Mutations in an antibody Fv modelled against a Halomonas MerR family regulator

The target is a MerR family transcriptional regulator from Halomonas, possibly a single domain of it: MSEERFTLDDVIRAGGCPAGIRRWFTARGDDLPPGVELRSFLREGITLDQARACRDGFVDRAIRLKETRHGR

The starting Fv, numbered sequentially along each chain, is: VH: QVQLQQSGAELVRAGSSVKMSCKASGYTITRSEINWVKQRPGQGLEWIGYINTRYGITSYNEKFKGKTTLTVDRSSSTAYMQLRSLTSEDAAVYFCARQPLPINYRRNIRPISWGQGTTLTVSS VL: DIQMTQTTSSLSASLGDRVTISCRASQDVGDKLNWYQQKPDGTVKLLIYYASNLESGVPSRFSGSGSGTDYSLTISNLEHEDIATYFCQQDYSDSATFGGGTKLEIK

Co-folded model of the target and the binder:
């Protein structure tokens, strides 16, 4: 069973704009949890625990949307 | 398996621009990280930047911001690098290298394939 | 930017020897360190990814080790095909930087 990861596709499905992702990472800077880096996020995503640790309202809503879609 | 075929050698006047290509065969380029690397004669490898072809997102070595533009044409499975305002410092071999991205974002380690390089000569 | 230093620029060894090539990062790169081989004809291929993982199709006489800021590539039982330049490259940051390379020659 593969680990479920949070990806830029999840952001897009939740209504986010991919064009702003670099700015989002830059604005958060050192506030991001360990292992949350733009390049690795774009390549392989981050774990759900890492995503929740960002403490971002939009990210939290995108996770809930993702969990609803998988539950169906 | 993916082969990367780079465009042929270029001889270009100083001050002008050049656009090189890196074409993936056998598969679409739509889920790749394409990196570009510079190597001057007798010297090491210098990273220029990447384009994530799934999302169209780029990142550049600060040294190459303003010098370089990375693009992709998904319909032809071709990545491009444009260099502008050429000087003798730009004469080098340029490589593209592809890392495929996971289909389901499962954590997979994927092989990196390198193109054969494009030689750029700059005339005064 | 993270600077990658390979202090040995060239290295000579005999067939069958074991050689070790060093790479130092200016900061901890979390084991996201790759090794590449560039043959004399200019072709480049991946040997080792994430410090110690052998890429598919690469002979088992190649191995990688290290952590933090200090990393090594070891080649056992040298063969003629190993004549090449070896580069480390950090894959930790959004920018990927290479070491200066270590040219391996066979006596």
């Amino acid at each position: 069973m593969s680990e479920e990861r949070f990806t830029l596709d999840d952001v897009i499905r939740a209504g986010g704009c991919p064009a702003g992702i670099r700015r989002w990472f830059t604005a958060r800077g050192d506030d991001l949890p360990p292992g949350v880096e733009l390049r690795s996020f774009l390549r392989e995503g981050i774990t759900l625990d890492q995503a929740r640790a960002c403490r971002d309202g939009f990210v939290d809503r995108a996770i809930r949307l993702k969990e609803t879609r998988h539950g169906r | 398996q993916v082969q990367l075929q780079q465009s042929g050698a270029e001889l270009v006047r100083a001050g002008s621009s050049v656009k090189m290509s890196c074409k993936a065969s056998g598969y679409t380029i739509t889920r790749s990280e394409i990196n570009w690397v510079k190597q001057r004669p007798g010297q090491g490898l210098e990273w220029i930047g990447y384009i994530n072809t799934r999302y169209g997102i780029t990142s550049y070595n600060e040294k190459f911001k303003g010098k370089t533009t990375l693009t992709v044409d998904r319909s032809s499975s071709t990545a491009y690098m444009q260099l502008r305002s050429l000087t003798s410092e730009d004469a080098a071999v340029y490589f593209c290298a592809r890392q495929p991205l996971p289909i389901n974002y499962r954590r997979n380690i994927r092989p990196i394939s390198w193109g054969q390089g494009t030689t750029l000569t700059v005339s005064s | 930017d993270i600077q990658m230093t390979q202090t040995t620029s060239s290295l000579s060894a005999s067939l069958g020897d074991r050689v070790t090539i060093s790479c130092r990062a200016s900061q901890d790169v979390g084991d996201k360190l790759n090794w590449y081989q560039q043959k004399p004809d200019g072709t480049v291929k991946l040997l080792i990814y994430y410090a110690s993982n052998l890429e598919s199709g690469v002979p088992s006489r190649f191995s990688g080790s290290g952590s933090g800021t200090d990393y090594s590539l070891t080649i056992s039982n040298l063969e003629h095909e190993d004549i090449a330049t070896y580069f480390c490259q950090q894959d930790y940051s959004d920018s990927a930087t290479f070491g200066g390379g270590t040219k391996l020659e066979i006596k």

None of these binders has been made or assayed; all structures and binding effects are computed predictions.

The predicted effect of heavy Q99T/N108R is to strengthen binding. In CDR-H3, Q99 hydrogen-bonds to target R43, whereas the shorter T99 only grazes it; position 108 has no lasting contact either way. The gain may be indirect, since heavy Y105 now meets target R5, heavy I109 lies against target R43, and light S93 forms a backbone hydrogen bond with target R39. Both mutations enter the baseline.

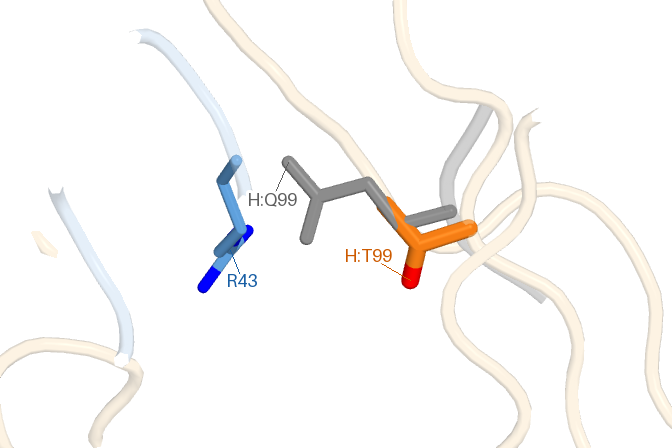
Heavy Q99T beside target R43, with the old side chain gray, the new one orange and target residues blue. Only one of the repeated predictions is pictured each time, with dashes for its possible hydrogen bonds; only those that persist from model to model count as bonds in the text.

For heavy P102L/Y105H, modelled affinity is higher than the baseline's. P102 only brushes target R43, but L102 makes a backbone-to-backbone hydrogen bond with it and rests against target E44. Leucine has the amide hydrogen that proline lacks and allows a freer backbone, either of which could help. H105 keeps the contact with target R5 and gives up E44, while heavy I103 reaches target T7. Both mutations are carried forward.

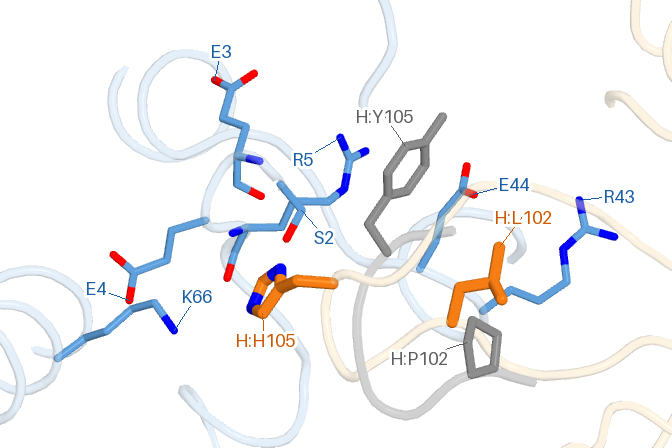
Heavy P102L and Y105H, with target residues including R5, R43 and E44.

In a word, heavy Y55W/T58K is predicted to be worse. Y55 in CDR-H2 sits against target L8, D9 and I12, hydrogen-bonding to both the side chain and backbone of D9. W55 touches target L42 but loses I12 and the backbone bond, suggesting that the larger ring fits this helix less well. K58 retains the backbone hydrogen bond to target R22, so the visible losses lie at position 55. The baseline stands.

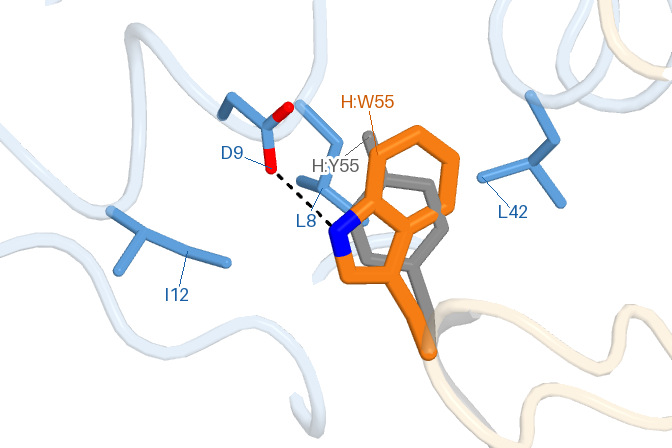
Heavy Y55W among target L8, D9, I12 and L42.

Heavy I57P/I103R amounts to a large predicted setback. The variant cannot be placed reliably on the target, so its contacts are unknown. In the baseline, I57 covers target L42, and I103 lies against target T7 and E44. Proline may distort CDR-H2, and arginine brings positive charge near target R43, but either explanation is conjecture. Neither mutation is kept.

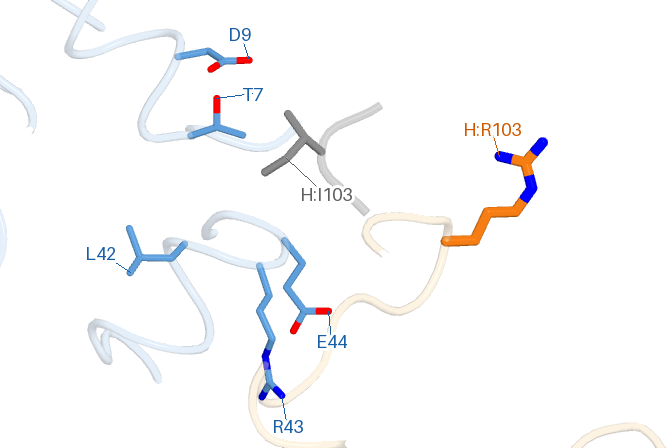
Heavy I103R laid onto the earlier design's pose, near target T7, D9, L42, R43 and E44.

Heavy N52V/light K32R is flagged for a possible loss of affinity in the model. Heavy N52 hydrogen-bonds to the backbone of target L42; valine can only lean against that residue. Light R32 in CDR-L1 gains a salt bridge to target E44 but, like the lysine, sits near the positive target R43. Light D91 also loses its salt bridge to target R39. The new charge pair seems not to offset the lost polar contacts, and the pair is dropped.

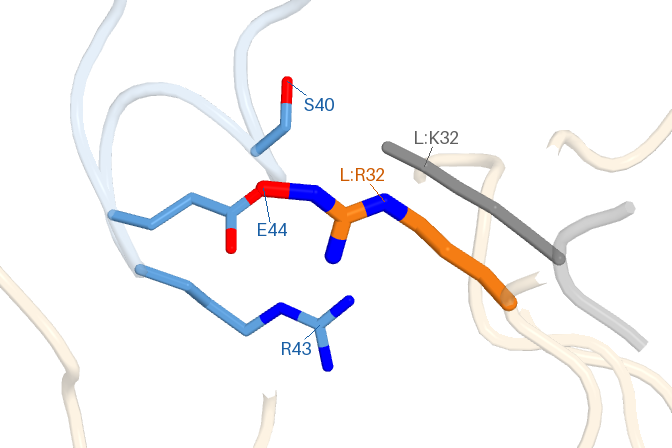
Light K32R near target S40, R43 and E44.

What heavy T58S/R110L/light A96S does to predicted binding is strengthen it. Light A96 in CDR-L3 scarcely reaches target R39, whereas the serine hydroxyl can accept a hydrogen bond from it. Heavy S58 preserves the backbone bond to target R22, and heavy position 110 remains out of steady contact. Heavy I103 and light D91 settle against target R43, although D91 loses its salt bridge to R39. The new serine bond is a plausible contributor, though it is not tested alone. All three mutations join the baseline.

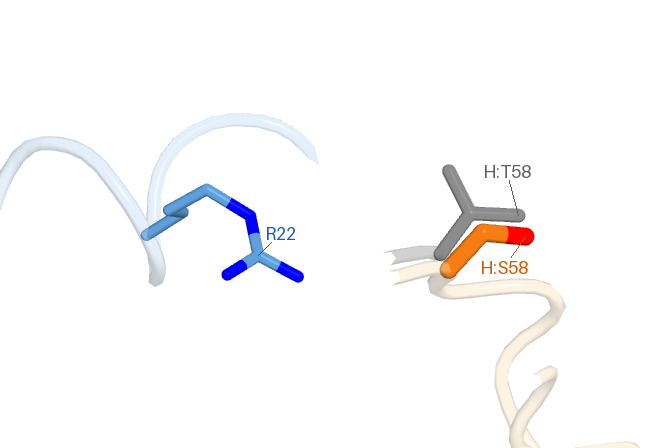
Heavy T58S beside target R22.

With heavy R31E/light G30R, computed affinity is similar to the baseline's. Heavy position 31 in CDR-H1 makes no steady contact with either charge. Light R30 reaches target P34, which glycine does not, but this peripheral contact appears to add little. The baseline is unchanged.

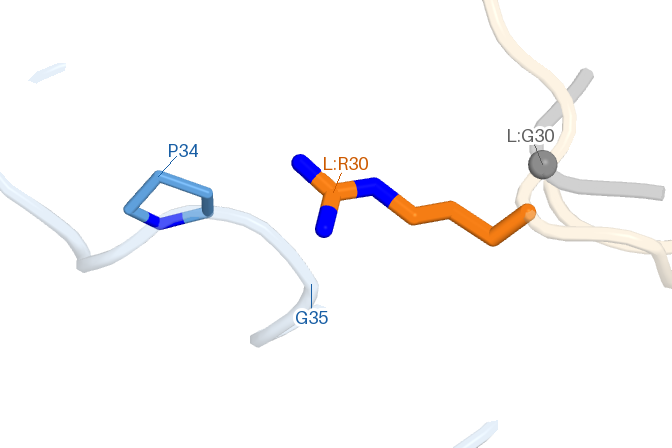
Light G30R near target P34 and G35.

The short verdict on heavy N35Y/Y50W is much worse predicted binding. N35 hydrogen-bonds to target R39, and Y35 hardly touches it. W50 extends the tyrosine's contact with R39 to target L38 and L42. However, light Y92 leaves target E37, and light D94 loses its salt bridge to target R22. Enlarging both residues around R39 probably shifts the target away from CDR-L3, and the candidate is set aside.

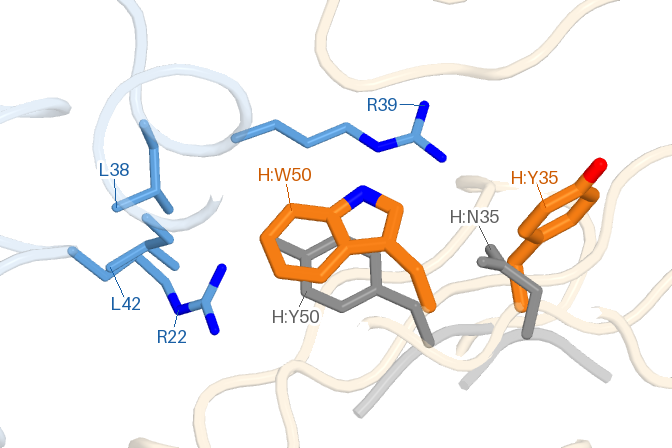
Heavy N35Y and Y50W with target R22, L38, R39 and L42.

In summary, heavy R54N/L102D is a major setback in the prediction. R54 forms a salt bridge with target D9, which the shorter, neutral asparagine only skims. D102 keeps the backbone bond to target R43 but loses the contact with target E44, whose negative charge may repel it. Neighboring heavy I103 also lets go of target R43 and E44. With both CDR-H2 and CDR-H3 affected, the loss cannot be assigned to one mutation, and neither is retained.

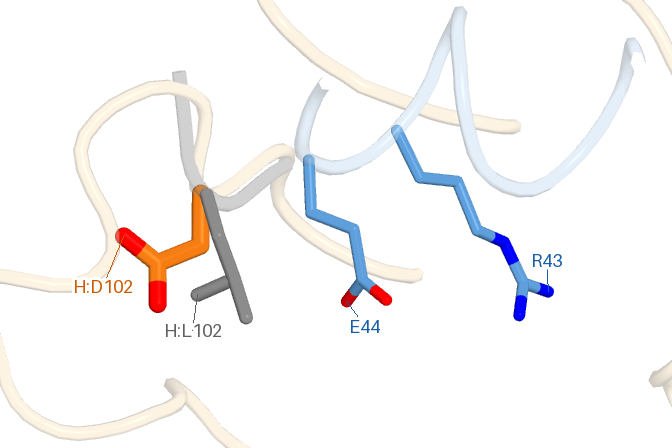
Heavy L102D beside target R43 and E44.

The model flags heavy R54I/light Y92F for a possible large loss of affinity. Heavy I54 cannot pair with target D9 and has no steady contact, and heavy Y55 loses some of its hold on D9 too. Light F92 lacks the hydroxyl with which tyrosine can bond to target E37, and little of that contact survives. Both mutations remove a polar partner from a target carboxylate, which likely explains the decline. The baseline remains.

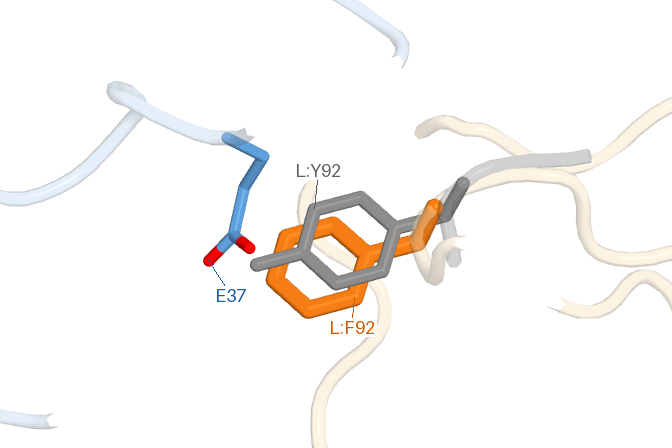
Light Y92F beside target E37.

Heavy R31E/light E55K is expected to leave binding about as it is. Neither heavy position 31 nor light position 55, in CDR-L2, contacts the target steadily before or after charge reversal. The bond from heavy Y55 to the backbone of target D9 disappears without evident cost, so that bond alone is probably not decisive. The mutations are not adopted.

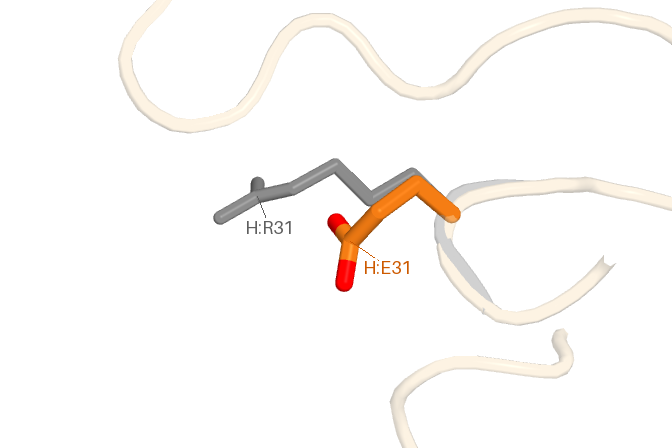
Heavy R31E, with no target residue close enough to be drawn.

For heavy R106K/light E55K, predicted affinity is on a par with the baseline's. Heavy K106 in CDR-H3 keeps the positive charge and touches target S2, where arginine has no steady contact. Light K55 stays clear of the target. A contact so near the end of the target sequence seems to offer little, and the baseline is retained.

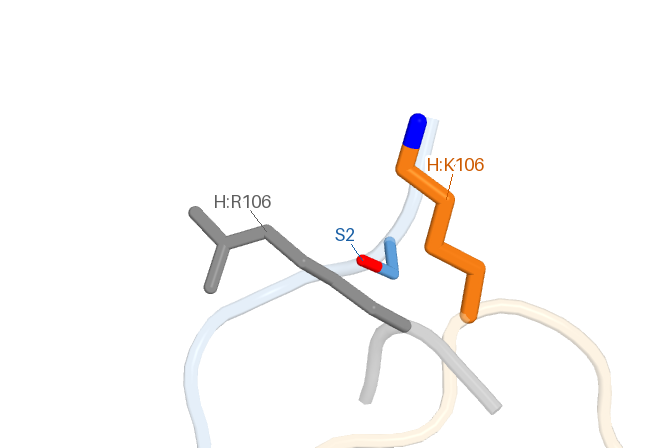
Heavy R106K near target S2, with the old binder laid onto the new pose.

One word for the modelled effect of heavy I34M/light G30R/E55K is neutral. Heavy I34M exchanges hydrophobic side chains in CDR-H1, neither in steady contact with the target. Light R30 again lies against target P34, and light K55 again finds no partner. None is carried forward.

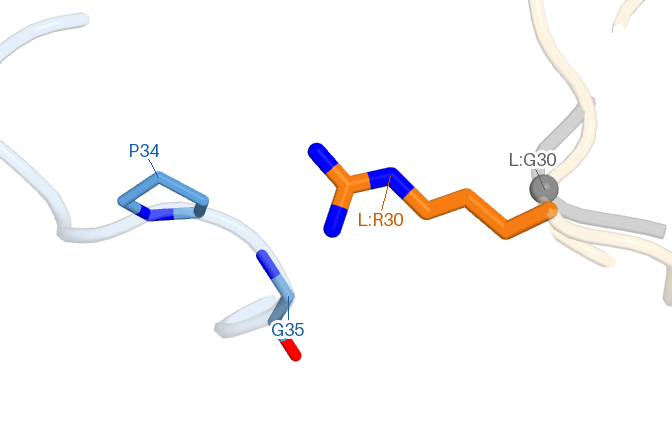
Light G30R alongside target P34 and G35.

Taken together, heavy R106K/light G30R/E55K is a neutral change in the prediction. Heavy K106 just grazes target S2, light R30 meets target P34, and light K55 remains unengaged. Elsewhere, heavy R108 reaches target R5 and light Y50 hydrogen-bonds to target R43, while light D91 fits less closely against R43. These additions bring no net benefit, so the baseline stays.

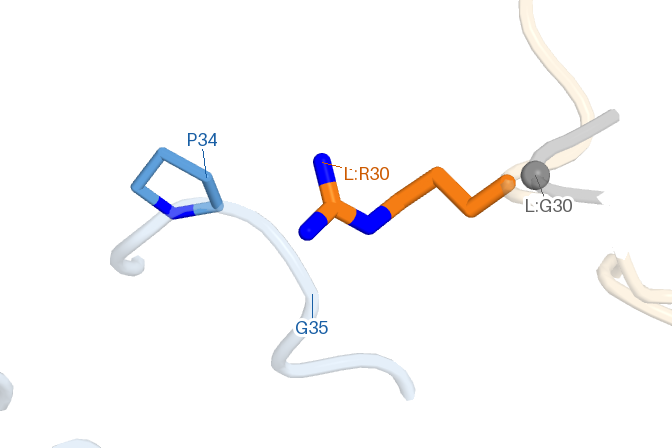
Light G30R with target P34 and G35.

Heavy Y55R/S58Q/I103Q carries a flag for a possible steep fall in computed affinity. No dependable binding arrangement emerges, so only the old contacts can be read. Y55 covers target L8, I12 and L42 while bonding to D9, S58 bonds through the backbone to target R22, and I103 spans target T7, R43 and E44. Replacing the ring and the isoleucine with flexible polar side chains plausibly removes much of the close fit. The candidate is discarded.

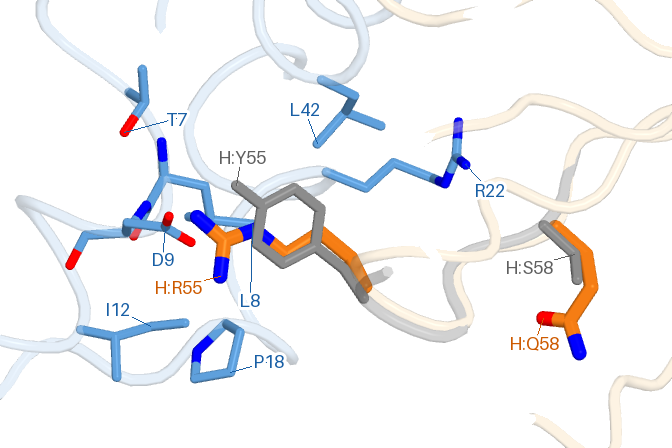
Heavy Y55R and S58Q laid onto the earlier design's pose, with target residues including L8, D9, I12, R22 and L42.

The expected effect of light S95V/S96P is to weaken binding greatly. V95 loses the serine's slight contact with target R39, and P96 presses against R39 without the hydrogen bond made by S96. The bonds from heavy N35 to target R39 and light Y92 to target E37 also vanish. Light D91 regains its salt bridge to R39, but light D94 now lies near the like-charged E37. Proline may reshape CDR-L3, and neither mutation is kept.

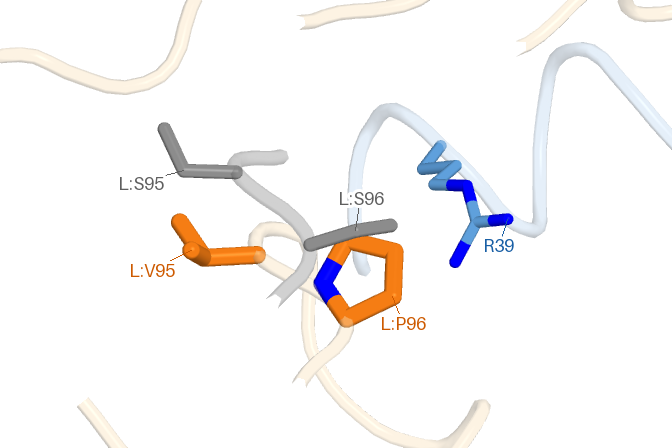
Light S95V and S96P beside target R39.

Against the baseline, heavy R106K/light N53R has similar modelled affinity. Neither heavy position 106 nor light position 53, in CDR-L2, holds a steady contact before or after mutation. The added positive charge appears to have no partner, and the baseline does not change.

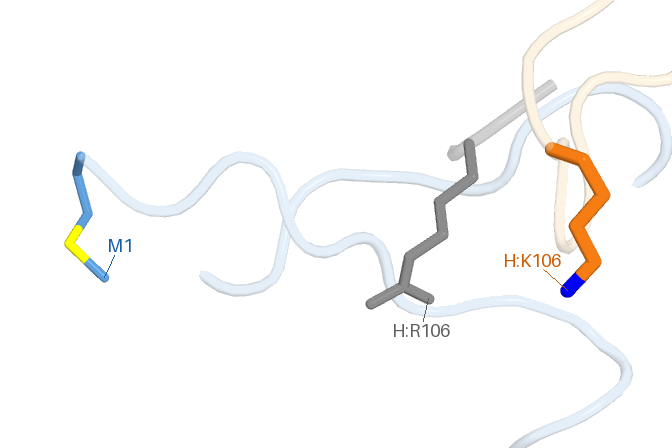
Heavy R106K near target M1.

Put briefly, heavy T99S/light S96I is worse in the prediction. Heavy S99, like threonine, only brushes target R43. Light I96 replaces the hydrogen bond to target R39 with nonpolar contact, and the bonds from heavy N35 to R39 and light Y92 to target E37 are again lost. Extra contact of heavy Y50 and N52 with target L42 does not compensate. The resemblance to the proline variant suggests that a small hydroxyl group suits light position 96. The baseline is kept.

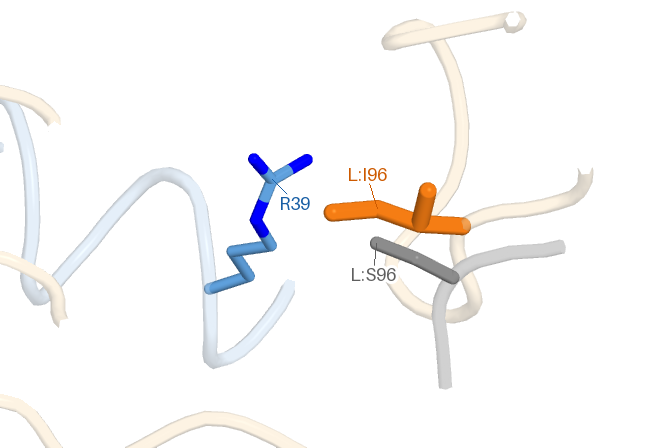
Light S96I beside target R39.

The best design carries heavy T58S/Q99T/P102L/Y105H/N108R/R110L and light A96S. Its predicted binding is far better than the starting Fv's, and its interface is modelled with confidence: VH: QVQLQQSGAELVRAGSSVKMSCKASGYTITRSEINWVKQRPGQGLEWIGYINTRYGISSYNEKFKGKTTLTVDRSSSTAYMQLRSLTSEDAAVYFCARTPLLINHRRRILPISWGQGTTLTVSS VL: DIQMTQTTSSLSASLGDRVTISCRASQDVGDKLNWYQQKPDGTVKLLIYYASNLESGVPSRFSGSGSGTDYSLTISNLEHEDIATYFCQQDYSDSSTFGGGTKLEIK

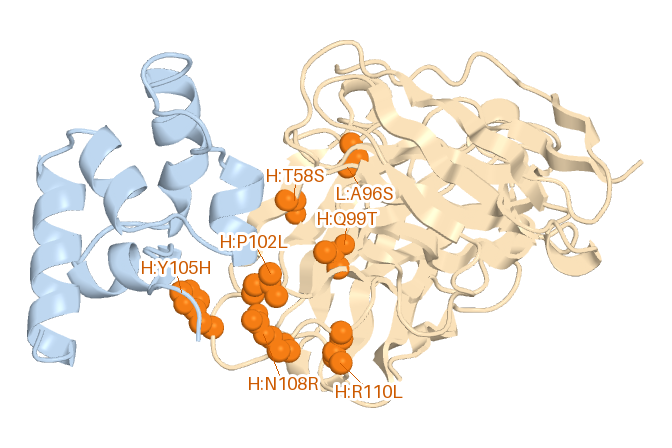
The final complex, with the target pale blue, the binder pale orange and side chains that differ from the start as orange spheres.

The predictions favor a binder that surrounds the target helix bearing R39 and R43 with acidic and small polar groups. Heavy E33 pairs with both arginines, light D91 pairs with R43, and heavy N35 and light S96 hydrogen-bond to R39. Aliphatic residues at heavy 101 to 103 cover target R43, E44 and T7, with L102 adding a backbone bond. Target L42 takes a hydrophobic partner, heavy I57, for its side chain and an amide, heavy N52, for its backbone.

Around this center, the favored partners are heavy R54 for target D9, heavy Y55 for the L8/D9/I12 patch, light Y92 for E37, light D94 for R22 and light K32 for E44. Because mutations come in combinations, these individual preferences are inferences. The predictions disfavor larger aromatics at heavy 35, 50 and 55, loss of the charge at heavy 54, polar replacements at heavy 102 and 103, proline at heavy 57, and nonpolar residues at heavy 52 and light 96. Added charge or contact at the rim brings no clear predicted gain.